Q: How can a small protein grip an exposed β-sheet where hydrophobic side chains mingle with serines and charges line the rim? The target is bacterial holo-[acyl-carrier-protein] synthase.

Target sequence: MVKGIGVDIIEIERIQKAINQYGDNFLNKVFTEKEIAYCTRRKKIGIHEFAVRFSAKEAYSKAIGVGILGLGRGKQGIKWKDVEVGNDSLGKPFLIFKGKILKKAQLSLSHSRDYAIASVYVEK

Starting minibinder: DKVDEKDGMKIVESKVKLVEVDGKRYIVAVIHIIDPRGRRLVIVVIVYLFEENGKPKATAFIFLYRLKDGKLILFASNATLSN

Structure prediction before any mutation:
Amino acid sequence: MVKGIGVDIIEIERIQKAINQYGDNFLNKVFTEKEIAYCTRRKKIGIHEFAVRFSAKEAYSKAIGVGILGLGRGKQGIKWKDVEVGNDSLGKPFLIFKGKILKKAQLSLSHSRDYAIASVYVEK
Amino acid sequence: DKVDEKDGMKIVESKVKLVEVDGKRYIVAVIHIIDPRGRRLVIVVIVYLFEENGKPKATAFIFLYRLKDGKLILFASNATLSN
């Protein structure tokens, strides 16, 4: 049974500006060490990878919050780093909450040049 | 109801429906947004609902369209539409 669906979209430029202005302070506030390692393992920084993960954390908060679609404000008290995006051996993203894989949540990520989007479906 | 948010995206309209096609069940969410530059975007999220070994399962597909000159132009997705 469906418990909620959350969708979040952000401009990539928003993430780029935060990194430019605050650097590691922004990254360490929002992302886990594993997420940072994943997004920076290539020669150039993975801005889109950071953006979709930021969006995923928002979408999860919305999926478990109040509202019909979860497009409003997310659930209060959810810390950025409590929500982690992992990738399986095939590269498929999944959600981890406080170190435990959320088996009852489905995460979908997409991006273009200018936008990152995430959706989270949570069952019972 | 907060259409004029200055910090980002403005949600103009959203609809969620349960849809059944050929015996398969889906949750379809369609969200119309205006970005900070005034460009119109449409997000379609399709959640396919199925059973595996008697357990309810789901998978979700995201499609991002730009509404331009009266037409929807797909420009991002996590499905096989982008070869």

A: It has to match both shape and polarity. The structures and outcomes here are computed, not measured, and come from evaluating predicted interfaces. Each mutant is compared with its parent, the best design so far, and all substitutions are in the binder.

Q: Does the F61S/R66K mutant enhance binding?

A: No, predicted binding is essentially unaltered, and the parent stays. Position 61 only grazes target S108 as either phenylalanine or serine, and neither residue at 66 holds a steady contact, which probably explains the tolerance.

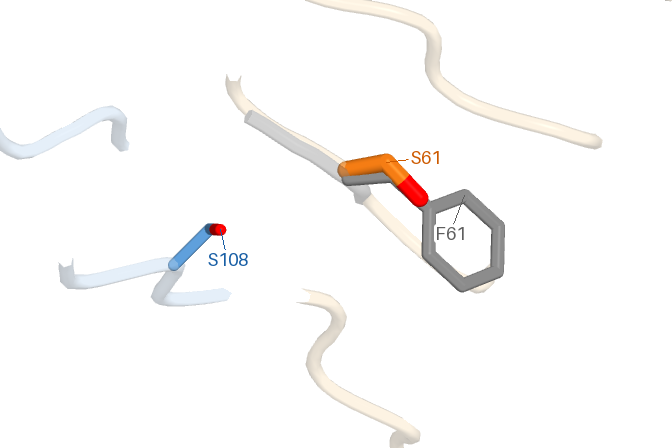
F61S beside target S108, with the old side chain gray, the new one orange and target residues blue. Throughout, dashed lines are the polar contacts of just the one model drawn; some don't hold up in repeat predictions, and the text doesn't count them.

Q: After I31K, P36K and N78Q, does the binder bind more or less avidly?

A: Less avidly, the prediction suggests. In the parent, I31 rests against target V7 and L71, and P36 against target E11. Lysine may suit the hydrophobic spot at 31 poorly, but the mutant cannot be placed reliably, so its contacts are unknown.

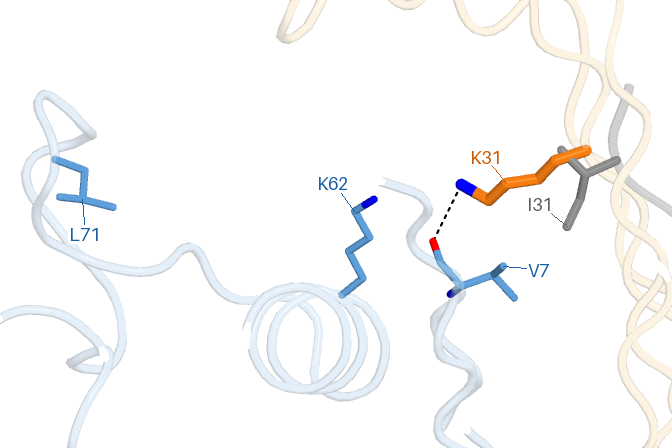
I31K with target V7, K62 and L71.

Q: Do V16P and L81T raise, lower or preserve binding?

A: They raise predicted binding greatly, giving a new parent. The binder shifts, and loop position 16 leaves target L69 for V2 and I5, nonpolar partners suited to proline's ring. Binder K6 gains salt bridges to target D8 and E58 and a hydrogen bond to the I9 backbone. Position 81 has no steady contact before or after, though neither substitution is tested alone.

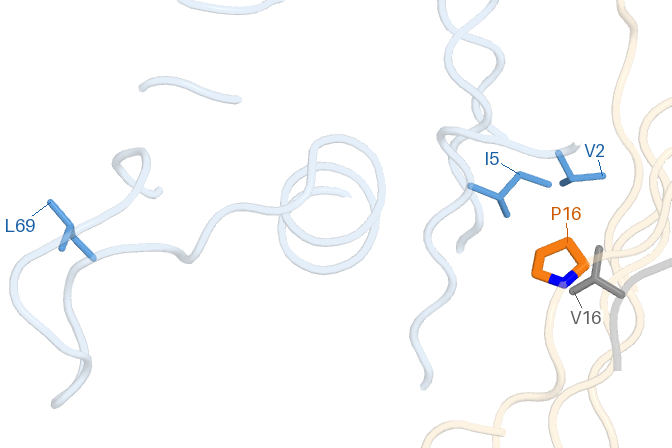
V16P with target V2, I5 and L69.

Q: What is your best estimate for P36T, A60L and F75L?

A: They strengthen binding, by this estimate, and are carried forward. Where A60 offered a backbone hydrogen bond to target S108, leucine spreads across target Q106 to S108 and S119 to Y121, plausibly filling vacant space. In the binder's loop, T36 hydrogen-bonds to target E11, which proline merely leaned on. L75 settles against target Y115.

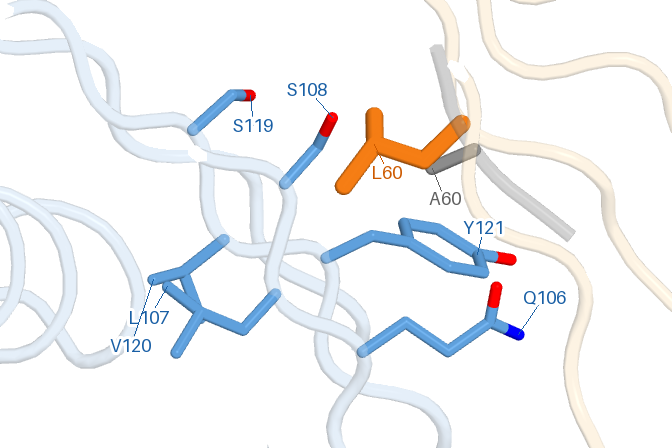
A60L with target Q106 to S108 and S119 to Y121.

Q: Do R37N and V47A make the binder stickier?

A: No, far less sticky in the model. Neutral N37 loses the salt bridge to target E13. A47 still meets target Y121 but presumably covers less of the ring, and binder L60 slips off target Q106 and L107.

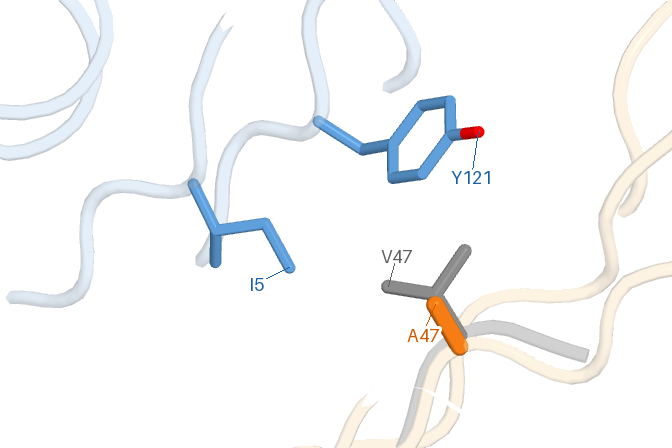
V47A with target I5 and Y121.

Q: Does the L41I/I62L mutant enhance binding?

A: No, it sharply reduces predicted binding. Position 41 still touches target Y115, and 62 keeps target I117, A118 and S119 while adding S108. Side-chain branching may matter on these strands, but the contacts do not explain so large a drop.

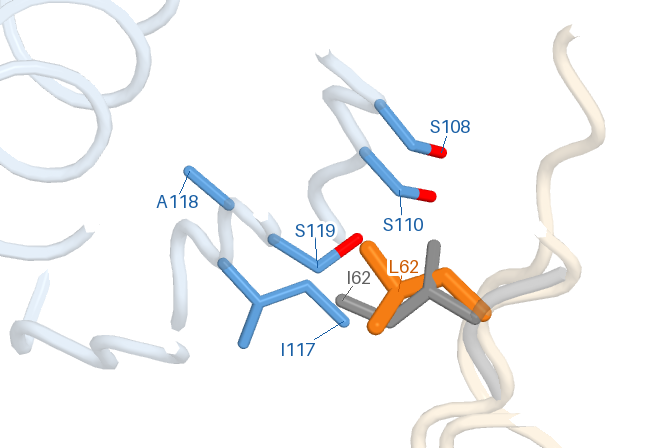
I62L with target S108, S110 and I117 to S119.

Q: After K6I, I43V and V47I, is binding more or less avid?

A: Much less avid, as modelled. Position 6 trades its salt bridges for contact with target L71. The shorter V43 loses hold of target V7, I9 and I117, and 47 moves from target Y121 to I5 as the binder shifts. Both charge pairing and hydrophobic cover appear to suffer.

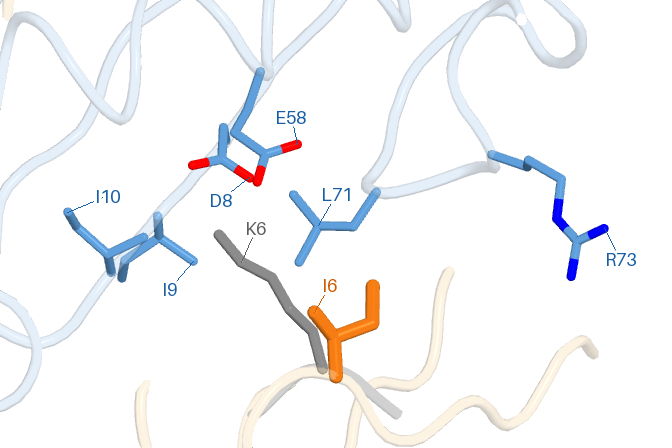
K6I with target D8, I9, E58 and L71.

Q: Tell me whether I31M with L60Y raises, lowers or preserves binding.

A: The pair preserves predicted binding, so the parent stays. M31 keeps the contact with target V7. Y60 retains target Q106 and Y121, gives up leucine's other partners, reaches target V2 and hydrogen-bonds to E123. The gains may offset the losses.

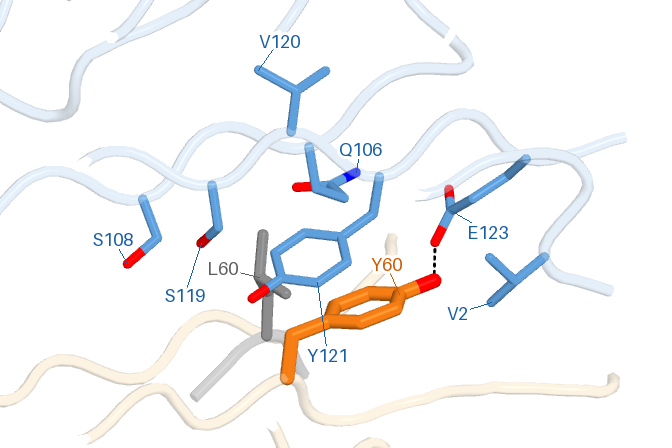
L60Y with target V2, Q106, Y121 and E123.

Q: Would you estimate that L60M, L64E and S82V strengthen, weaken or preserve binding?

A: They weaken it greatly, by this estimate. E64 hydrogen-bonds to target S112 but puts a charge against Y115 and I117, where shedding water is probably costly. M60 covers less of the sheet than leucine, and V82 loses a backbone hydrogen bond to target Q106.

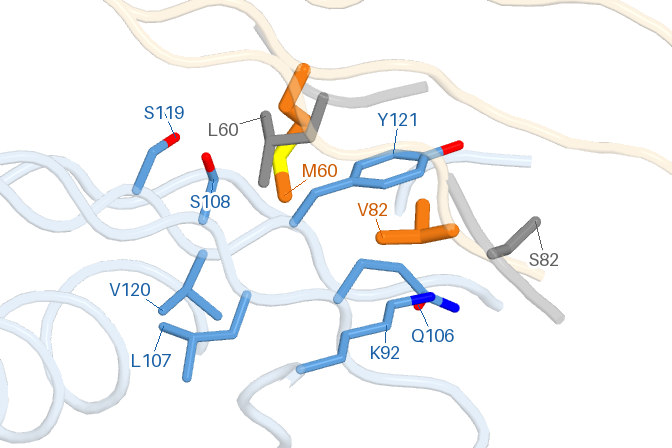
L60M and S82V with target Q106, S108, S119 and Y121.

Q: Do D7A, F63L and A79L make it stickier?

A: No, it is predicted to be much less sticky. Loop residue A7 still touches target R14 but cannot form aspartate's salt bridge. Positions 63 and 79 have little contact either way. The binder also shifts, pulling its I31, I43 and V45 off target V7, which may account for much of the loss.

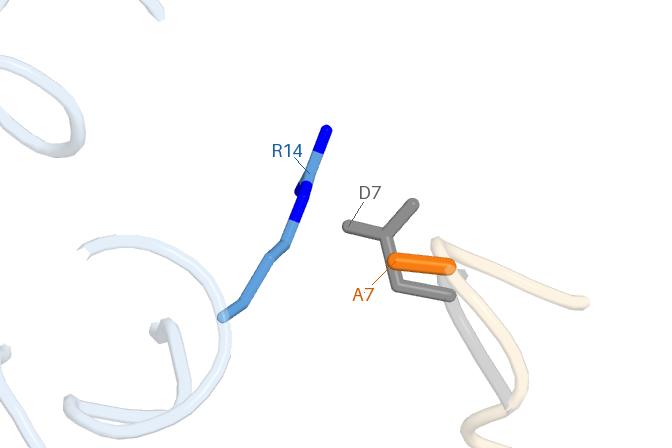
D7A beside target R14.

Q: Does the T36S/T80S mutant enhance binding?

A: No, computed binding is about the same, and the parent is kept. S36 retains the hydrogen bonds to target E11, and S80 the bond to the target's L107 backbone. Threonine's methyl group seems dispensable at both positions.

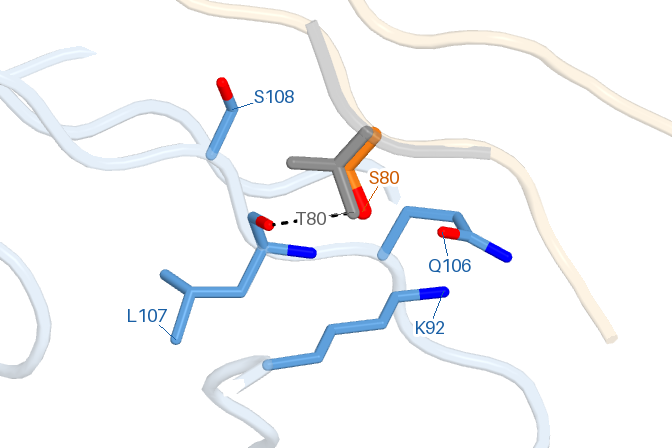
T80S with target K92, Q106, L107 and S108.

Q: After K6Y, E13D and S77A, does it bind more or less avidly?

A: Less avidly, the model suggests. Y6 hydrogen-bonds to target D8 but lacks the charge for lysine's salt bridges. The shorter D13 loses its bridge to target K62 and touches L71 instead. A77 keeps the backbone bond to target S110, so the lost charge pairs are the likelier cause.

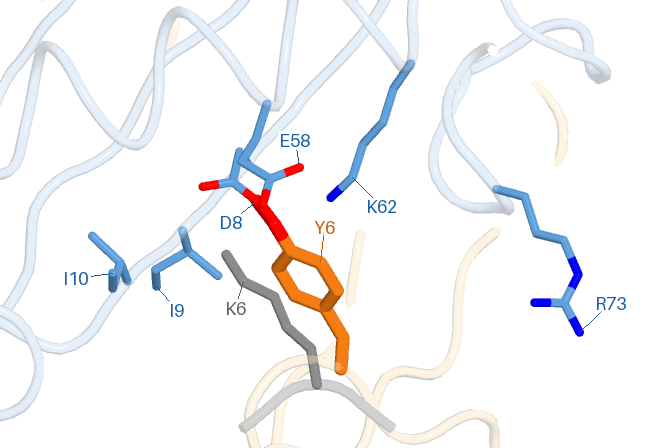
K6Y with target D8, I9, E58 and K62.

Q: Do D35Q, N78S and T80V raise, lower or preserve binding?

A: They lower predicted binding steeply. Q35 replaces a like-charge approach to target E11 with a hydrogen bond, but neighboring binder T36 loses its backbone bond to that glutamate. S78 still bonds to the target's L109 backbone, whereas V80, lacking a hydroxyl, drops the bond to L107. These losses may outweigh the relieved repulsion.

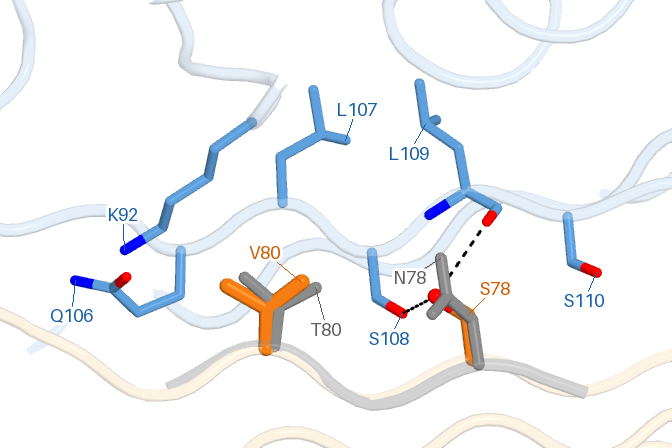
T80V and N78S with target K92 and Q106 to S110.

Q: What is your estimate for K6Y with A76G?

A: Much weaker binding is expected. Here Y6 lies against target L71, with the bridges to D8 and E58 gone. G76 loses alanine's contact with target H111, and glycine may also loosen the binder's last strand.

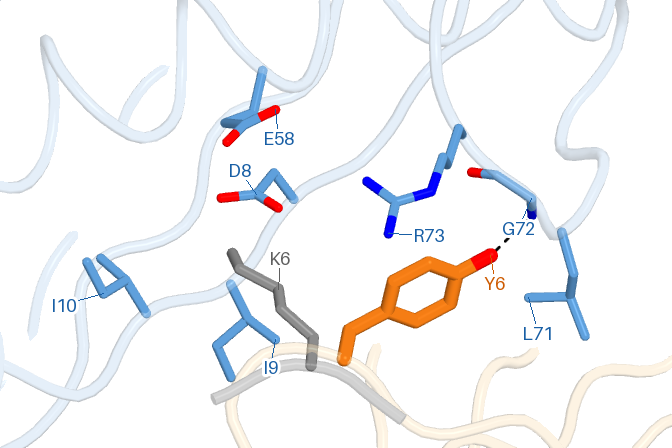
K6Y with target D8, I9, E58 and L71.

Q: Do V47S, A58G and N78S make the binder stickier?

A: No, far less sticky, by prediction. Positions 47 and 58 both lose their packing against target Y121, probably leaving its ring poorly covered. S78 hydrogen-bonds to target S108 in place of the L109 backbone, and binder I31 and I43 leave target V7.

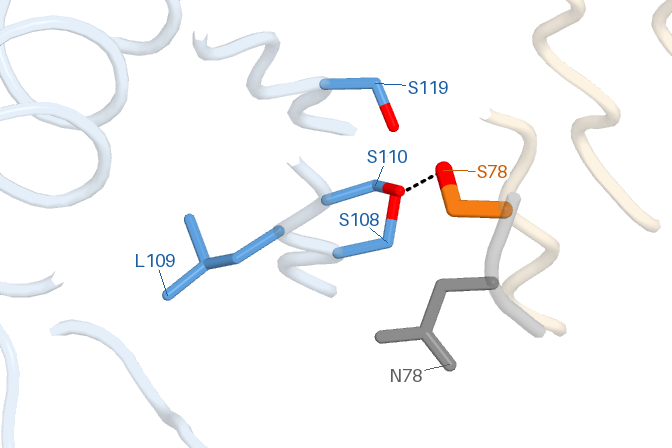
N78S with target S108, L109, S110 and S119.

Q: Does the M9N/V45M/N83D mutant enhance binding?

A: No, it greatly reduces modelled binding. Polar N9 loses methionine's contact with target I9, and binder K6 loses its bond to that residue's backbone. M45 reaches target I5 as well as V7 and S119, but may crowd the sheet. D83 turns a hydrogen bond with target K92 into a salt bridge, evidently too little to compensate.

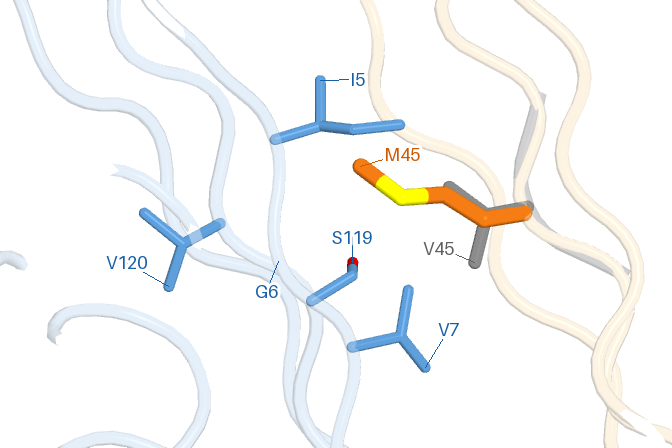
V45M with target I5, V7 and S119.

Q: After D4Y, I31V and A58L, is binding more or less avid?

A: More avid, the prediction suggests, and this mutant becomes the parent. Y4 hydrogen-bonds to target K62, where aspartate had no steady partner. L58 extends beyond target Y121 to Q106 and E123, plausibly burying more surface, while V31 keeps target V7. Their separate contributions are unresolved.

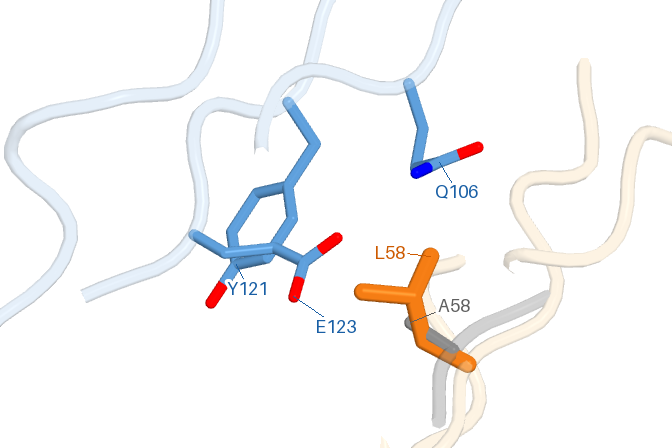
A58L with target Q106, Y121 and E123.

Q: Do K6N, M9H and N78Y raise, lower or preserve binding?

A: They lower it in the prediction. N6 keeps none of lysine's contacts, and H9 hydrogen-bonds to target E11 but leaves I9. Y78 lies across target P93, S108 and L109 without asparagine's bond to the backbone. The added packing apparently cannot repay those losses.

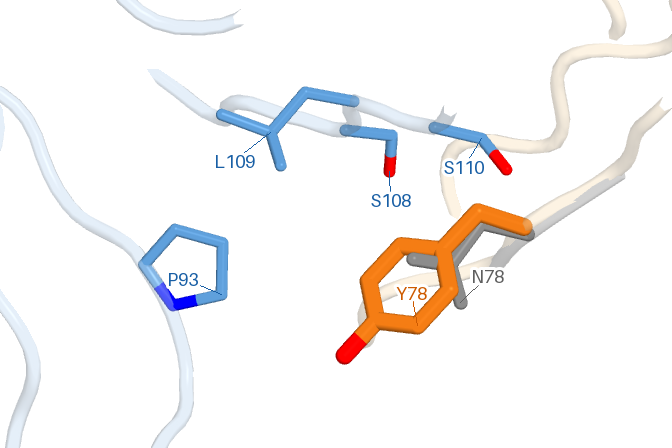
N78Y with target P93, S108, L109 and S110.

Q: What is your best estimate for I33R, R39M and T80M?

A: They weaken binding greatly, by this estimate. M39 forfeits the salt bridge to target D114, and M80 exchanges the bond to the target's L107 backbone for more packing. R33 still touches target I9 and now bonds to its backbone, perhaps displacing binder K6, which loses that bond.

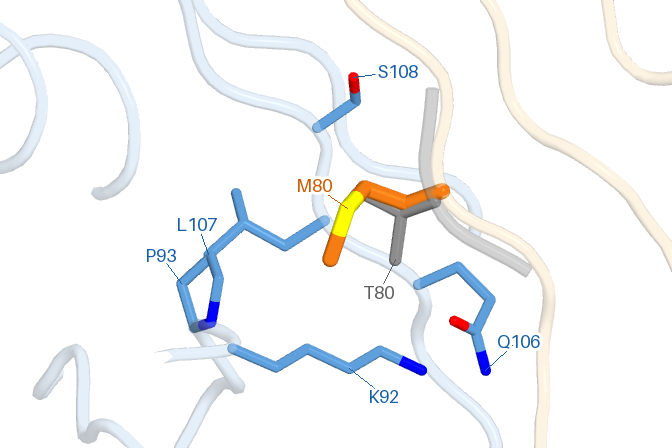
T80M with target K92, P93, L107 and S108.

Q: Which design ranks best overall?

A: The one carrying V16P, L81T, P36T, A60L, F75L, D4Y, I31V and A58L. It is predicted to bind far better than the start, with a confidently modelled interface.

Its sequence: DKVYEKDGMKIVESKPKLVEVDGKRYIVAVVHIIDTRGRRLVIVVIVYLFEENGKPKLTLFIFLYRLKDGKLILLASNATTSN

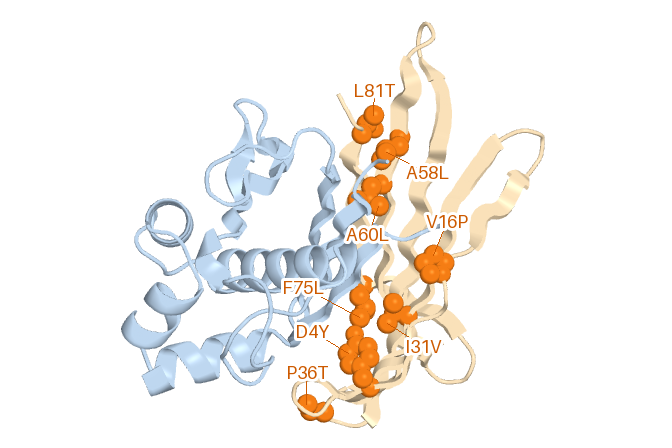
The final complex, with the target pale blue, the binder pale orange and side chains that differ from the start as orange spheres.

Q: What does this target want from a binder?

A: The predictions favor a closely fitted hydrophobic face, although grouped substitutions make each position's role an inference. Binder V31, I43 and V45 cover target V7, while I62 and L64 meet target I117. Binder V47, L58 and L60 surround target Y121, L41 and L75 flank target Y115, and P16 rests on target V2 and I5.

Around that face, they favor lysine at 6 for target D8 and E58, glutamate at 13 for target K62, and arginine at 39 for target D114. Small hydroxyl side chains suit 36 and 80, and asparagine at 78 bonds to the target's backbone. They argue against removing these polar partners, shrinking 43 or 47, or putting charge at 31 or 64. Even swapping leucine and isoleucine at 41 and 62 together is predicted to be costly.